The target is a bacterial anti-sigma factor antagonist.

Target sequence: MDIKITEQNGGYTAIFEGRLDTPAAVKAQQDIAPLLEHADKAITLDCTKLEYISSSGLRLFLTLRKEAAAKGGKVVIENINDEIKKVFMMTGFFNLFEIK

Starting binder sequence: SNFLKGADSPEEKYALIILALIEKLQENKKLSKKEKKKIIRKFFSQAQSGEPDLDFLKFISGDELALEFYNVMKKHPYKKSEEDIENFIKFVLQ

Structure prediction before any mutation:
């Protein structure tokens, strides 16, 4: 599980590659710290290469949403695959995020 | 979007309790598929009626969050079609 964070045009993009399972979510909590620091900005979660997400991974996305709401930023989720779309439908995540 | 503004919306609370339900059922090796199906149906029945059982919510989410979820369910009944409940069961039981 790899997370790459890039800055572009005053916004931030986090690129998720691989499986965001429960063990991976522990490390990912540390890796997303720069996004939390810049949650006053536009944040994109690029899920093009995200293969799987656990409930622990979903909670990380909610943490980012909460911080962005507190700081006046915005979180957009992009390019989730069909299996992750099912998870988002089952949990109601489509109602919580702008998803492209 | 204004829909994504503010913490602690009923939609966020339902996403959190539904996540807790999935986790509880997927980590429990002692429950049969039949028992897990009954627990899922009990959850959505209580959510739809707005008459949750606090001990049941404690089982799902633990003591700390159960009262918060109890109050959300009483105030904001949550409806899911039979088709959606069947799809949820299939998802959890894979």
């Amino acid at each position: 599980m790899d997370i790459k964070i890039t800055e572009q045009n005053g916004g931030y993009t986090a690129i998720f590659e691989g499986r965001l399972d429960t063990p991976a979510a522990v490390k990912a909590q540390q890796d997303i710290a720069p996004l939390l620091e810049h949650a006053d900005k536009a944040i994109t979660l690029d899920c093009t290469k995200l293969e799987y997400i656990s409930s622990s991974g979903l909670r990380l996305f909610l943490t980012l949403r909460k911080e962005a709401a507190a700081k006046g930023g915005k979180v957009v989720i992009e390019n989730i695959n069909d299996e992750i779309k099912k998870v988002f439908m089952m949990t109601g995540f489509f109602n919580l995020f702008e998803i492209k | 979007s204004n829909f994504l503004k503010g913490a602690d919306s009923p939609e966020e609370k339902y996403a959190l309790i539904i996540l807790a339900l999935i986790e509880k059922l997927q980590e429990n090796k002692k429950l049969s598929k039949k028992e897990k199906k009954k627990i899922i149906r009990k959850f959505f029945s209580q959510a739809q009626s707005g008459e949750p059982d606090l001990d049941f919510l404690k089982f799902i989410s633990g003591d700390e969050l159960a009262l918060e979820f109890y109050n959300v369910m009483k105030k904001h009944p949550y409806k899911k079609s039979e088709e959606d409940i069947e799809n949820f069961i299939k998802f959890v039981l894979q």

All structures and outcomes here are computed predictions, untested by experiment.

The first swap, K24F, likely made the binder neither tighter nor looser than the starting design. Although the pose shifted, neither lysine nor phenylalanine at this helix 1 position kept a steady contact with the target. The starting design was retained.

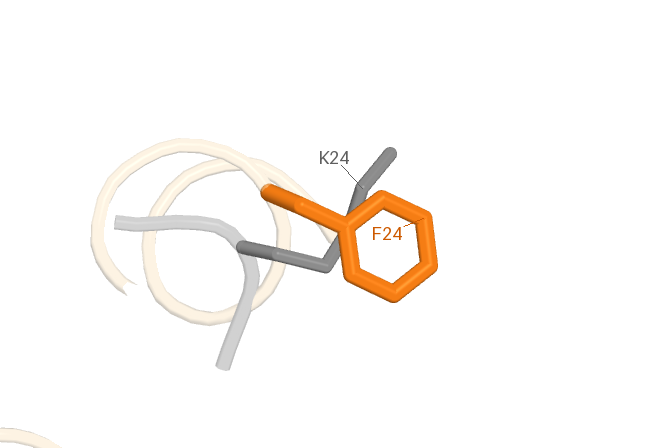
The K24F swap, with the old side chain gray and the new one orange; target residues, blue in close-ups, are too distant to appear here. Dashes in these pictures mark polar contacts in a single prediction; a bond that most other predictions lack is treated as absent in the text.

The next step, E11W/A15H/E23Y, gave a far worse predicted binder. Binder E11 had grazed target L96, A15 had rested on target F93, and E23 had formed a hydrogen bond to target S55 and a salt bridge with R59. The variant could not be placed reliably, so crowding and the loss of that charge pair were only possible explanations.

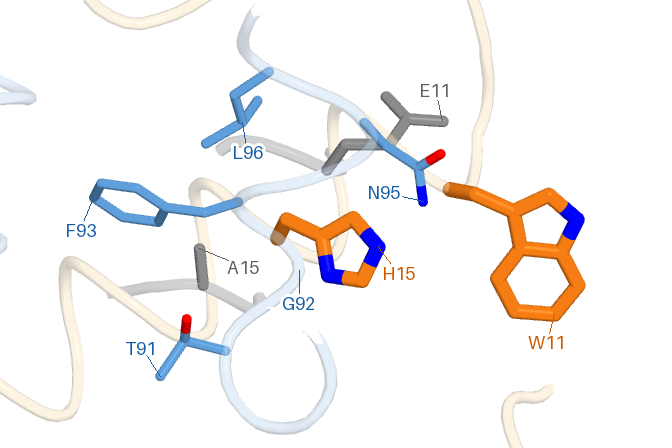
A15H and E11W, with target T91, G92, F93, N95 and L96.

Per the model, F3I/L19K/E23R probably impaired recognition of the target. Binder L19 had nestled against target S55, L58 and T91, whereas the lysine lay against L62 and F93 in a shifted pose. Binder R23 put a positive charge beside target R59, its former salt-bridge partner, and I3 made no lasting contact. Repulsion and the cost of burying a lysine may both have contributed.

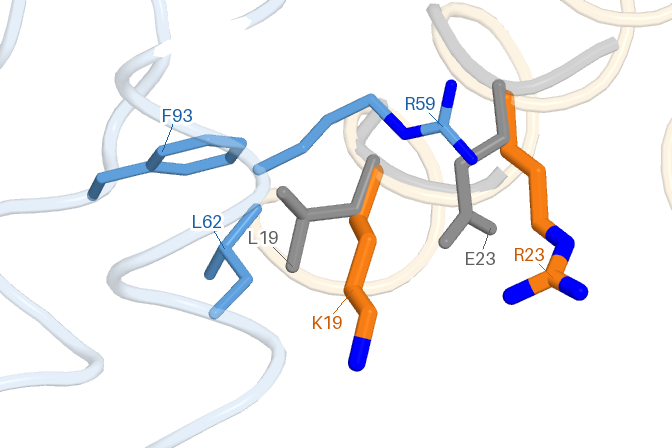
L19K and E23R near target R59, L62 and F93, with the old binder overlaid on the new pose.

F88R/F91T, in helix 5, likely left the binder's grip unchanged. The arginine still leaned on target M90 and added a hydrogen bond to its backbone, while the threonine traded target V87 and M90 for K86 and M89. As the pose moved, binder F3 reached target S55 and R59, so gains may have offset losses.

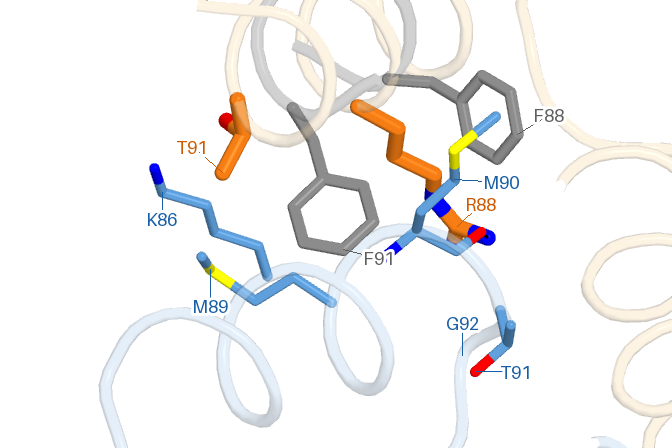
F88R and F91T near target K86, M89 and M90, with the old binder overlaid on the new pose.

L4N/E11F/E23S brought no predicted change in binding. Binder N4 hydrogen-bonded through its backbone to target R65 and N95, and F11 settled against that same N95. Binder S23 gave up the salt bridge but hydrogen-bonded to target S55 and R59, suggesting that a neutral polar group could serve there, at least alongside these other swaps.

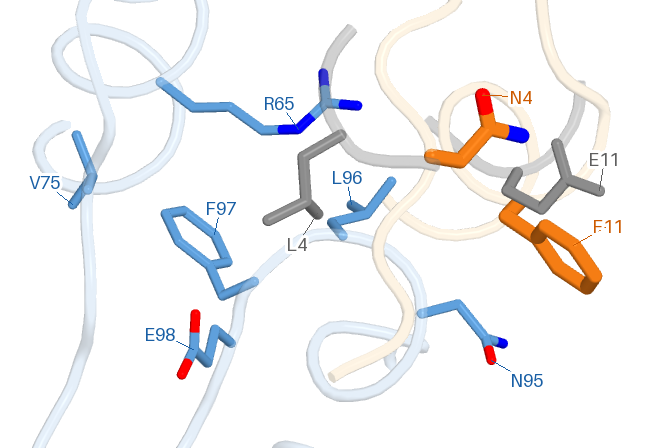
L4N and E11F, with target R65, N95 and L96.

According to the model, F3I/E23N/N87F probably left recognition intact. In a shifted pose, binder I3 only brushed target K66, and N23 scarcely reached target S55 and R59. Binder F87, however, covered target K86, V87 and M90, where asparagine had merely grazed M90, perhaps making up for the weakened polar contacts.

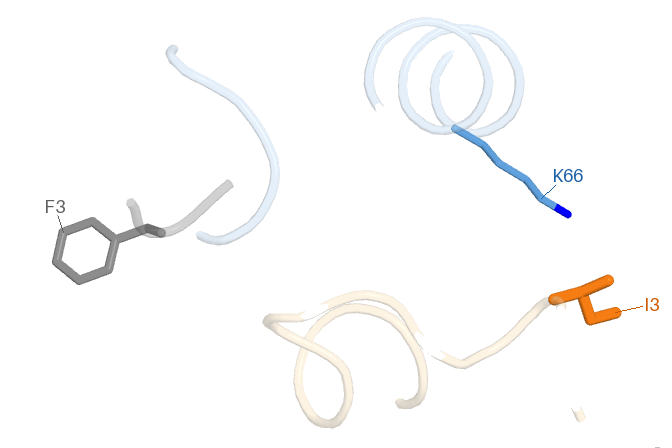
F3I near target K66, with the old binder overlaid on the new pose.

F88W/F91I likely made the binder looser than the starting design, still the best design so far. Tryptophan kept the contact with target M90, but the pose shifted and isoleucine hardly reached that residue, whereas binder F91 had pressed on both V87 and M90 of the target. The shorter, branched side chain may have filled this site poorly.

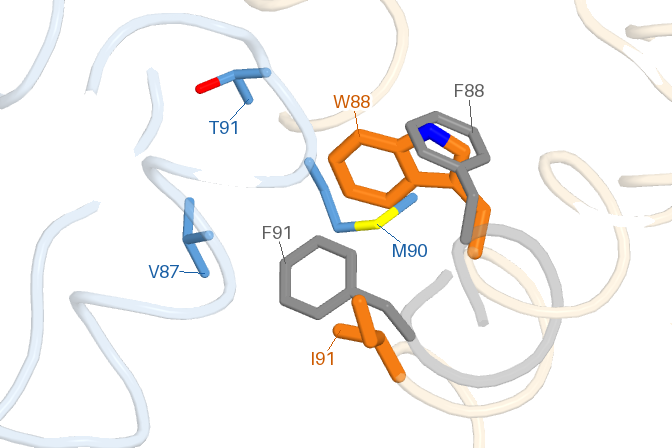
F88W and F91I, with target V87, M90 and T91.

A15Q/L19Q/F91W yielded a worse predicted binder. The tryptophan spread across target S54, S55, L58, V87, M90 and T91, but binder Q15 moved from target F93 to G92, and Q19 left the leucine's site for target L62. A broad new contact apparently could not compensate for a shifted pose with polar amides on helix 1's hydrophobic face.

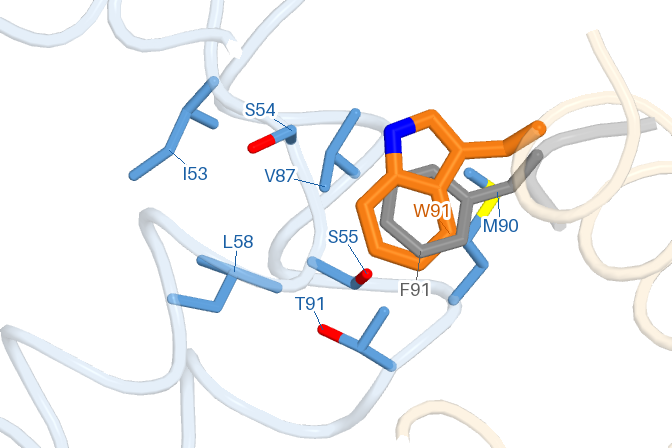
F91W near target S54, S55, L58, V87, M90 and T91, with the old binder overlaid on the new pose.

Per the model, A15Y alone probably impaired recognition. Alanine had sat against target F93; tyrosine also touched T91, G92 and L96, but the pose changed and binder F88 lost target M90. This suggested that a small residue at position 15 let both contacting helices seat together.

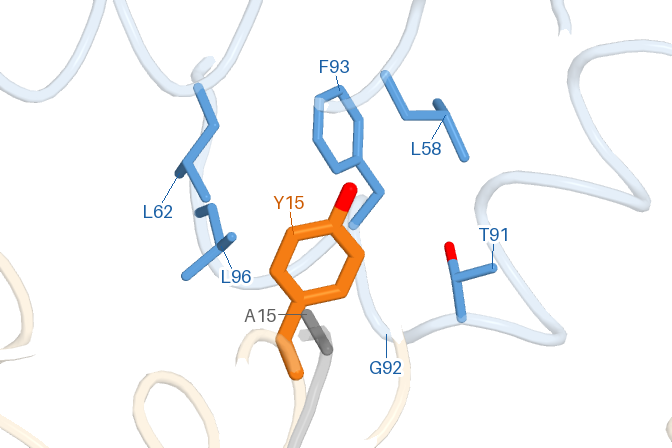
A15Y, with target T91, G92, F93 and L96.

F91Y likely made the binder far tighter, and this prediction made it the best design so far. The ring, previously against target V87 and M90, now lay against Y52 and V87, and the tyrosine hydrogen-bonded to the backbone of target I53 and S55. Binder I22 also gained contact with target S55. Tyrosine differs from phenylalanine by just a hydroxyl, which plausibly satisfied backbone polar groups while preserving aromatic packing.

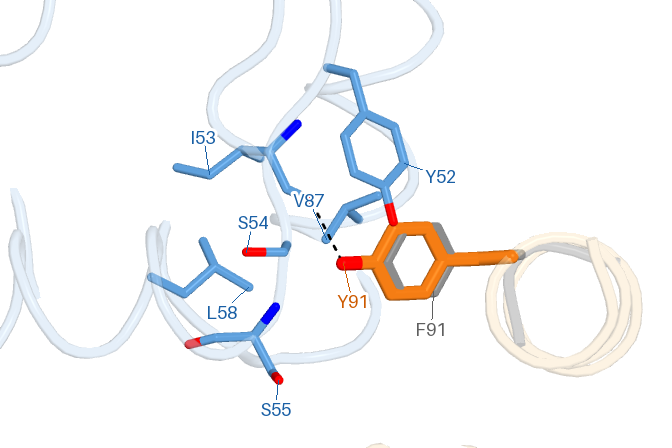
F91Y near target Y52, I53, S55 and V87, with the old binder overlaid on the new pose.

Added to that design, F3Y/F44A produced no change in predicted binding and was set aside. Binder F3 had come to rest on target F97 and E98, while the tyrosine found no stable partner, so that loop contact seemed dispensable. Position 44, in helix 2, had no steady target contact before or after.

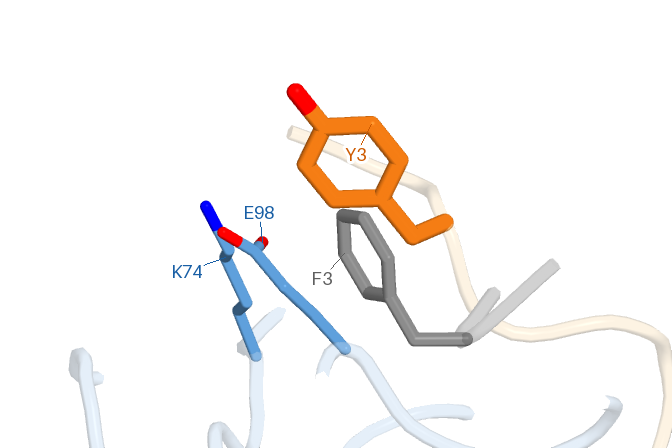
F3Y near target K74 and E98, with the old binder overlaid on the new pose.

In the model, F3G/F88L probably enhanced recognition, and both swaps were carried forward. Glycine gave up the contact with target F97 and E98, while leucine kept the one with M90. Elsewhere, the backbone of binder G6 hydrogen-bonded to target R65 and binder D84 met target M89, though binder I22 left target S55. A more flexible loop or a slimmer helix 5 side chain could have helped, but neither swap was tried alone.

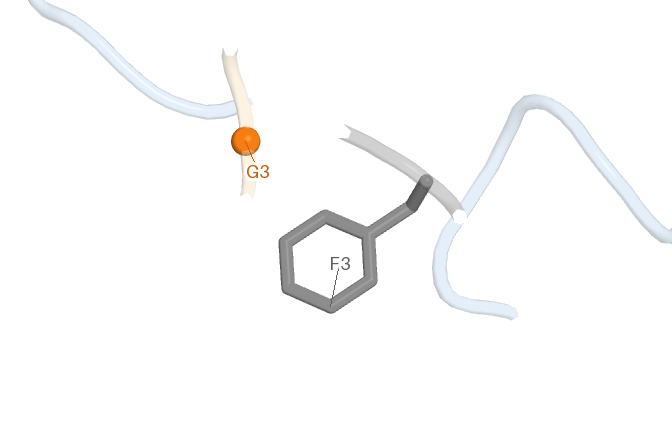
F3G, with the old binder overlaid on the new pose and no target residue near enough to draw.

L88A likely made the binder neither tighter nor looser than the best design so far. Even alanine still reached target M90, implying that this position needed little bulk. Leucine stayed.

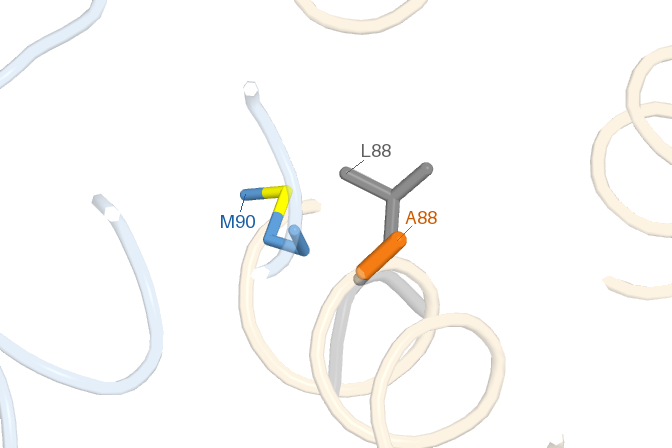
L88A, with target M90.

E11D/L88I meant no change in predicted binding and was not kept. Binder D11 lay against target N95, which glutamate had only skimmed, and isoleucine took over the contact with target M90. New hydrogen bonds from binder K80 to the target M90 backbone and from binder Q94 to target Y52 brought no evident net benefit.

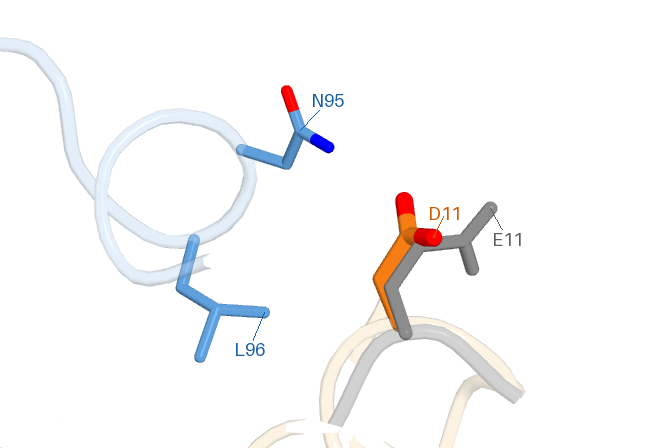
E11D, with target N95 and L96.

Per the model, G3Y probably left recognition as it was. Neither residue engaged the target steadily from this loop, consistent with the neutral result, and glycine remained.

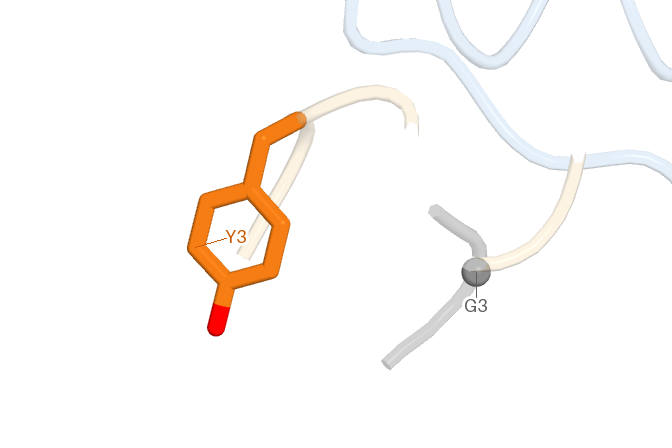
G3Y, with the old binder overlaid on the new pose and no target residue near enough to draw.

E11D/L19T was predicted to make the binder far looser. Binder L19 had fitted against target S55, L58, R59 and F93. The shorter, more polar threonine lost the hydrophobic partners L58 and F93, and binder E23 lost its hydrogen bond to target S55. Since E11D, again touching target N95, had been tolerated earlier, L19T was the likelier cause.

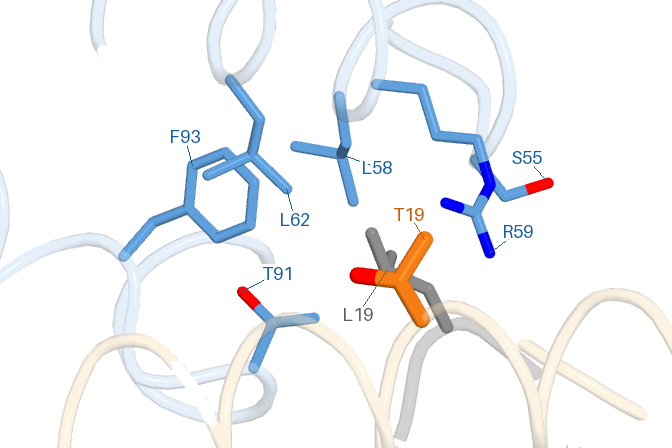
L19T, with target S55, L58, R59 and F93.

G3Y/I60V/S61F gave a better predicted binder, which became the best design so far. This time binder Y3 lay against target R59 and hydrogen-bonded to it, a pairing that suits tyrosine's ring and hydroxyl. Binder E12 gained packing against target R65 as G6 lost its bond there. Positions 60 and 61, in helix 3, had no steady target contact before or after. Because G3Y alone had been neutral, they may have acted indirectly, though the contacts did not show how.

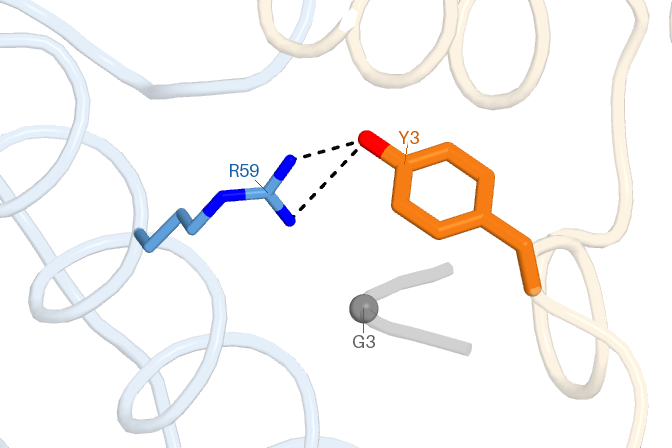
G3Y near target R59, with the old binder overlaid on the new pose.

Q94L likely neither tightened nor loosened binding, and glutamine was retained. At the binder's C-terminus, both side chains only grazed target Y52, apparently leaving the hydrophobic leucine little surface to bury.

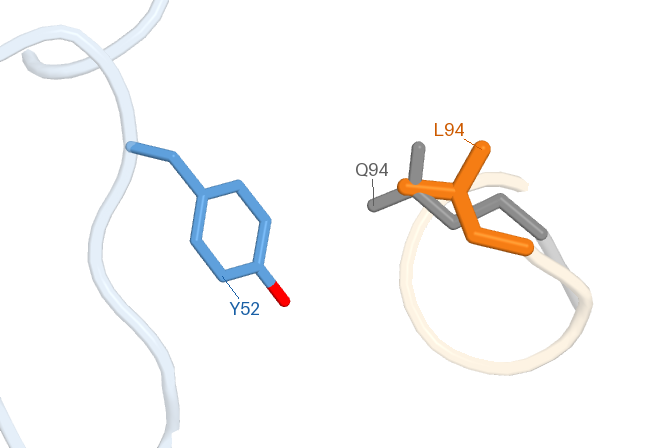
Q94L, with target Y52.

E23D brought no change in predicted binding and was not adopted. The shorter aspartate no longer packed against target S55 but preserved the hydrogen bond to it and the salt bridge with R59, suggesting that these polar links mattered more than side-chain length.

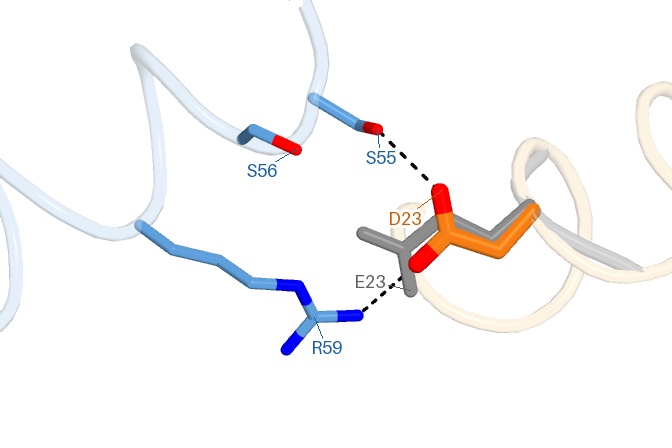
E23D, with target S55, S56 and R59.

The best design overall carried F3Y/I60V/S61F/F88L/F91Y relative to the start. It was predicted to bind far better, with a confidently modelled interface.

Final binder sequence: SNYLKGADSPEEKYALIILALIEKLQENKKLSKKEKKKIIRKFFSQAQSGEPDLDFLKFVFGDELALEFYNVMKKHPYKKSEEDIENLIKYVLQ

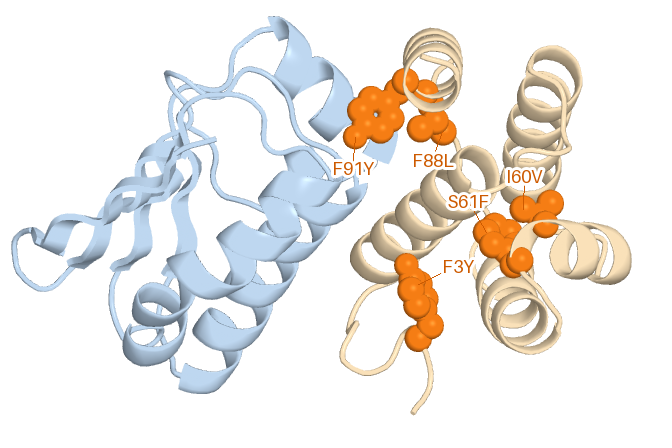
The final complex, with the target pale blue, the binder pale orange and side chains that differ from the start as orange spheres.

For this target, the predictions favored a hydrophobic face on binder helix 1: a small A15 against target F93, L16 against target L62, I18 against target T91, and L19 reaching target L58 and F93. Acidic residues flanked it, with binder E12 pairing with target R65, and glutamate or aspartate at position 23 engaging target S55 and R59.

On helix 5, the clearest preference was tyrosine at position 91, packing among target Y52, V87 and M90 while bonding to the backbone of I53 and S55. Binder position 88 covered target M90 about equally well with leucine or alanine, supported by binder K80 and D84 around target M89. Binder Y3 reached target R59 when accompanied by V60 and F61. The predictions argued against bulk at position 15 and, from combined swaps, against polar or charged residues at 19 and a positive charge at 23. Extra contacts alone were no guarantee of better predicted binding.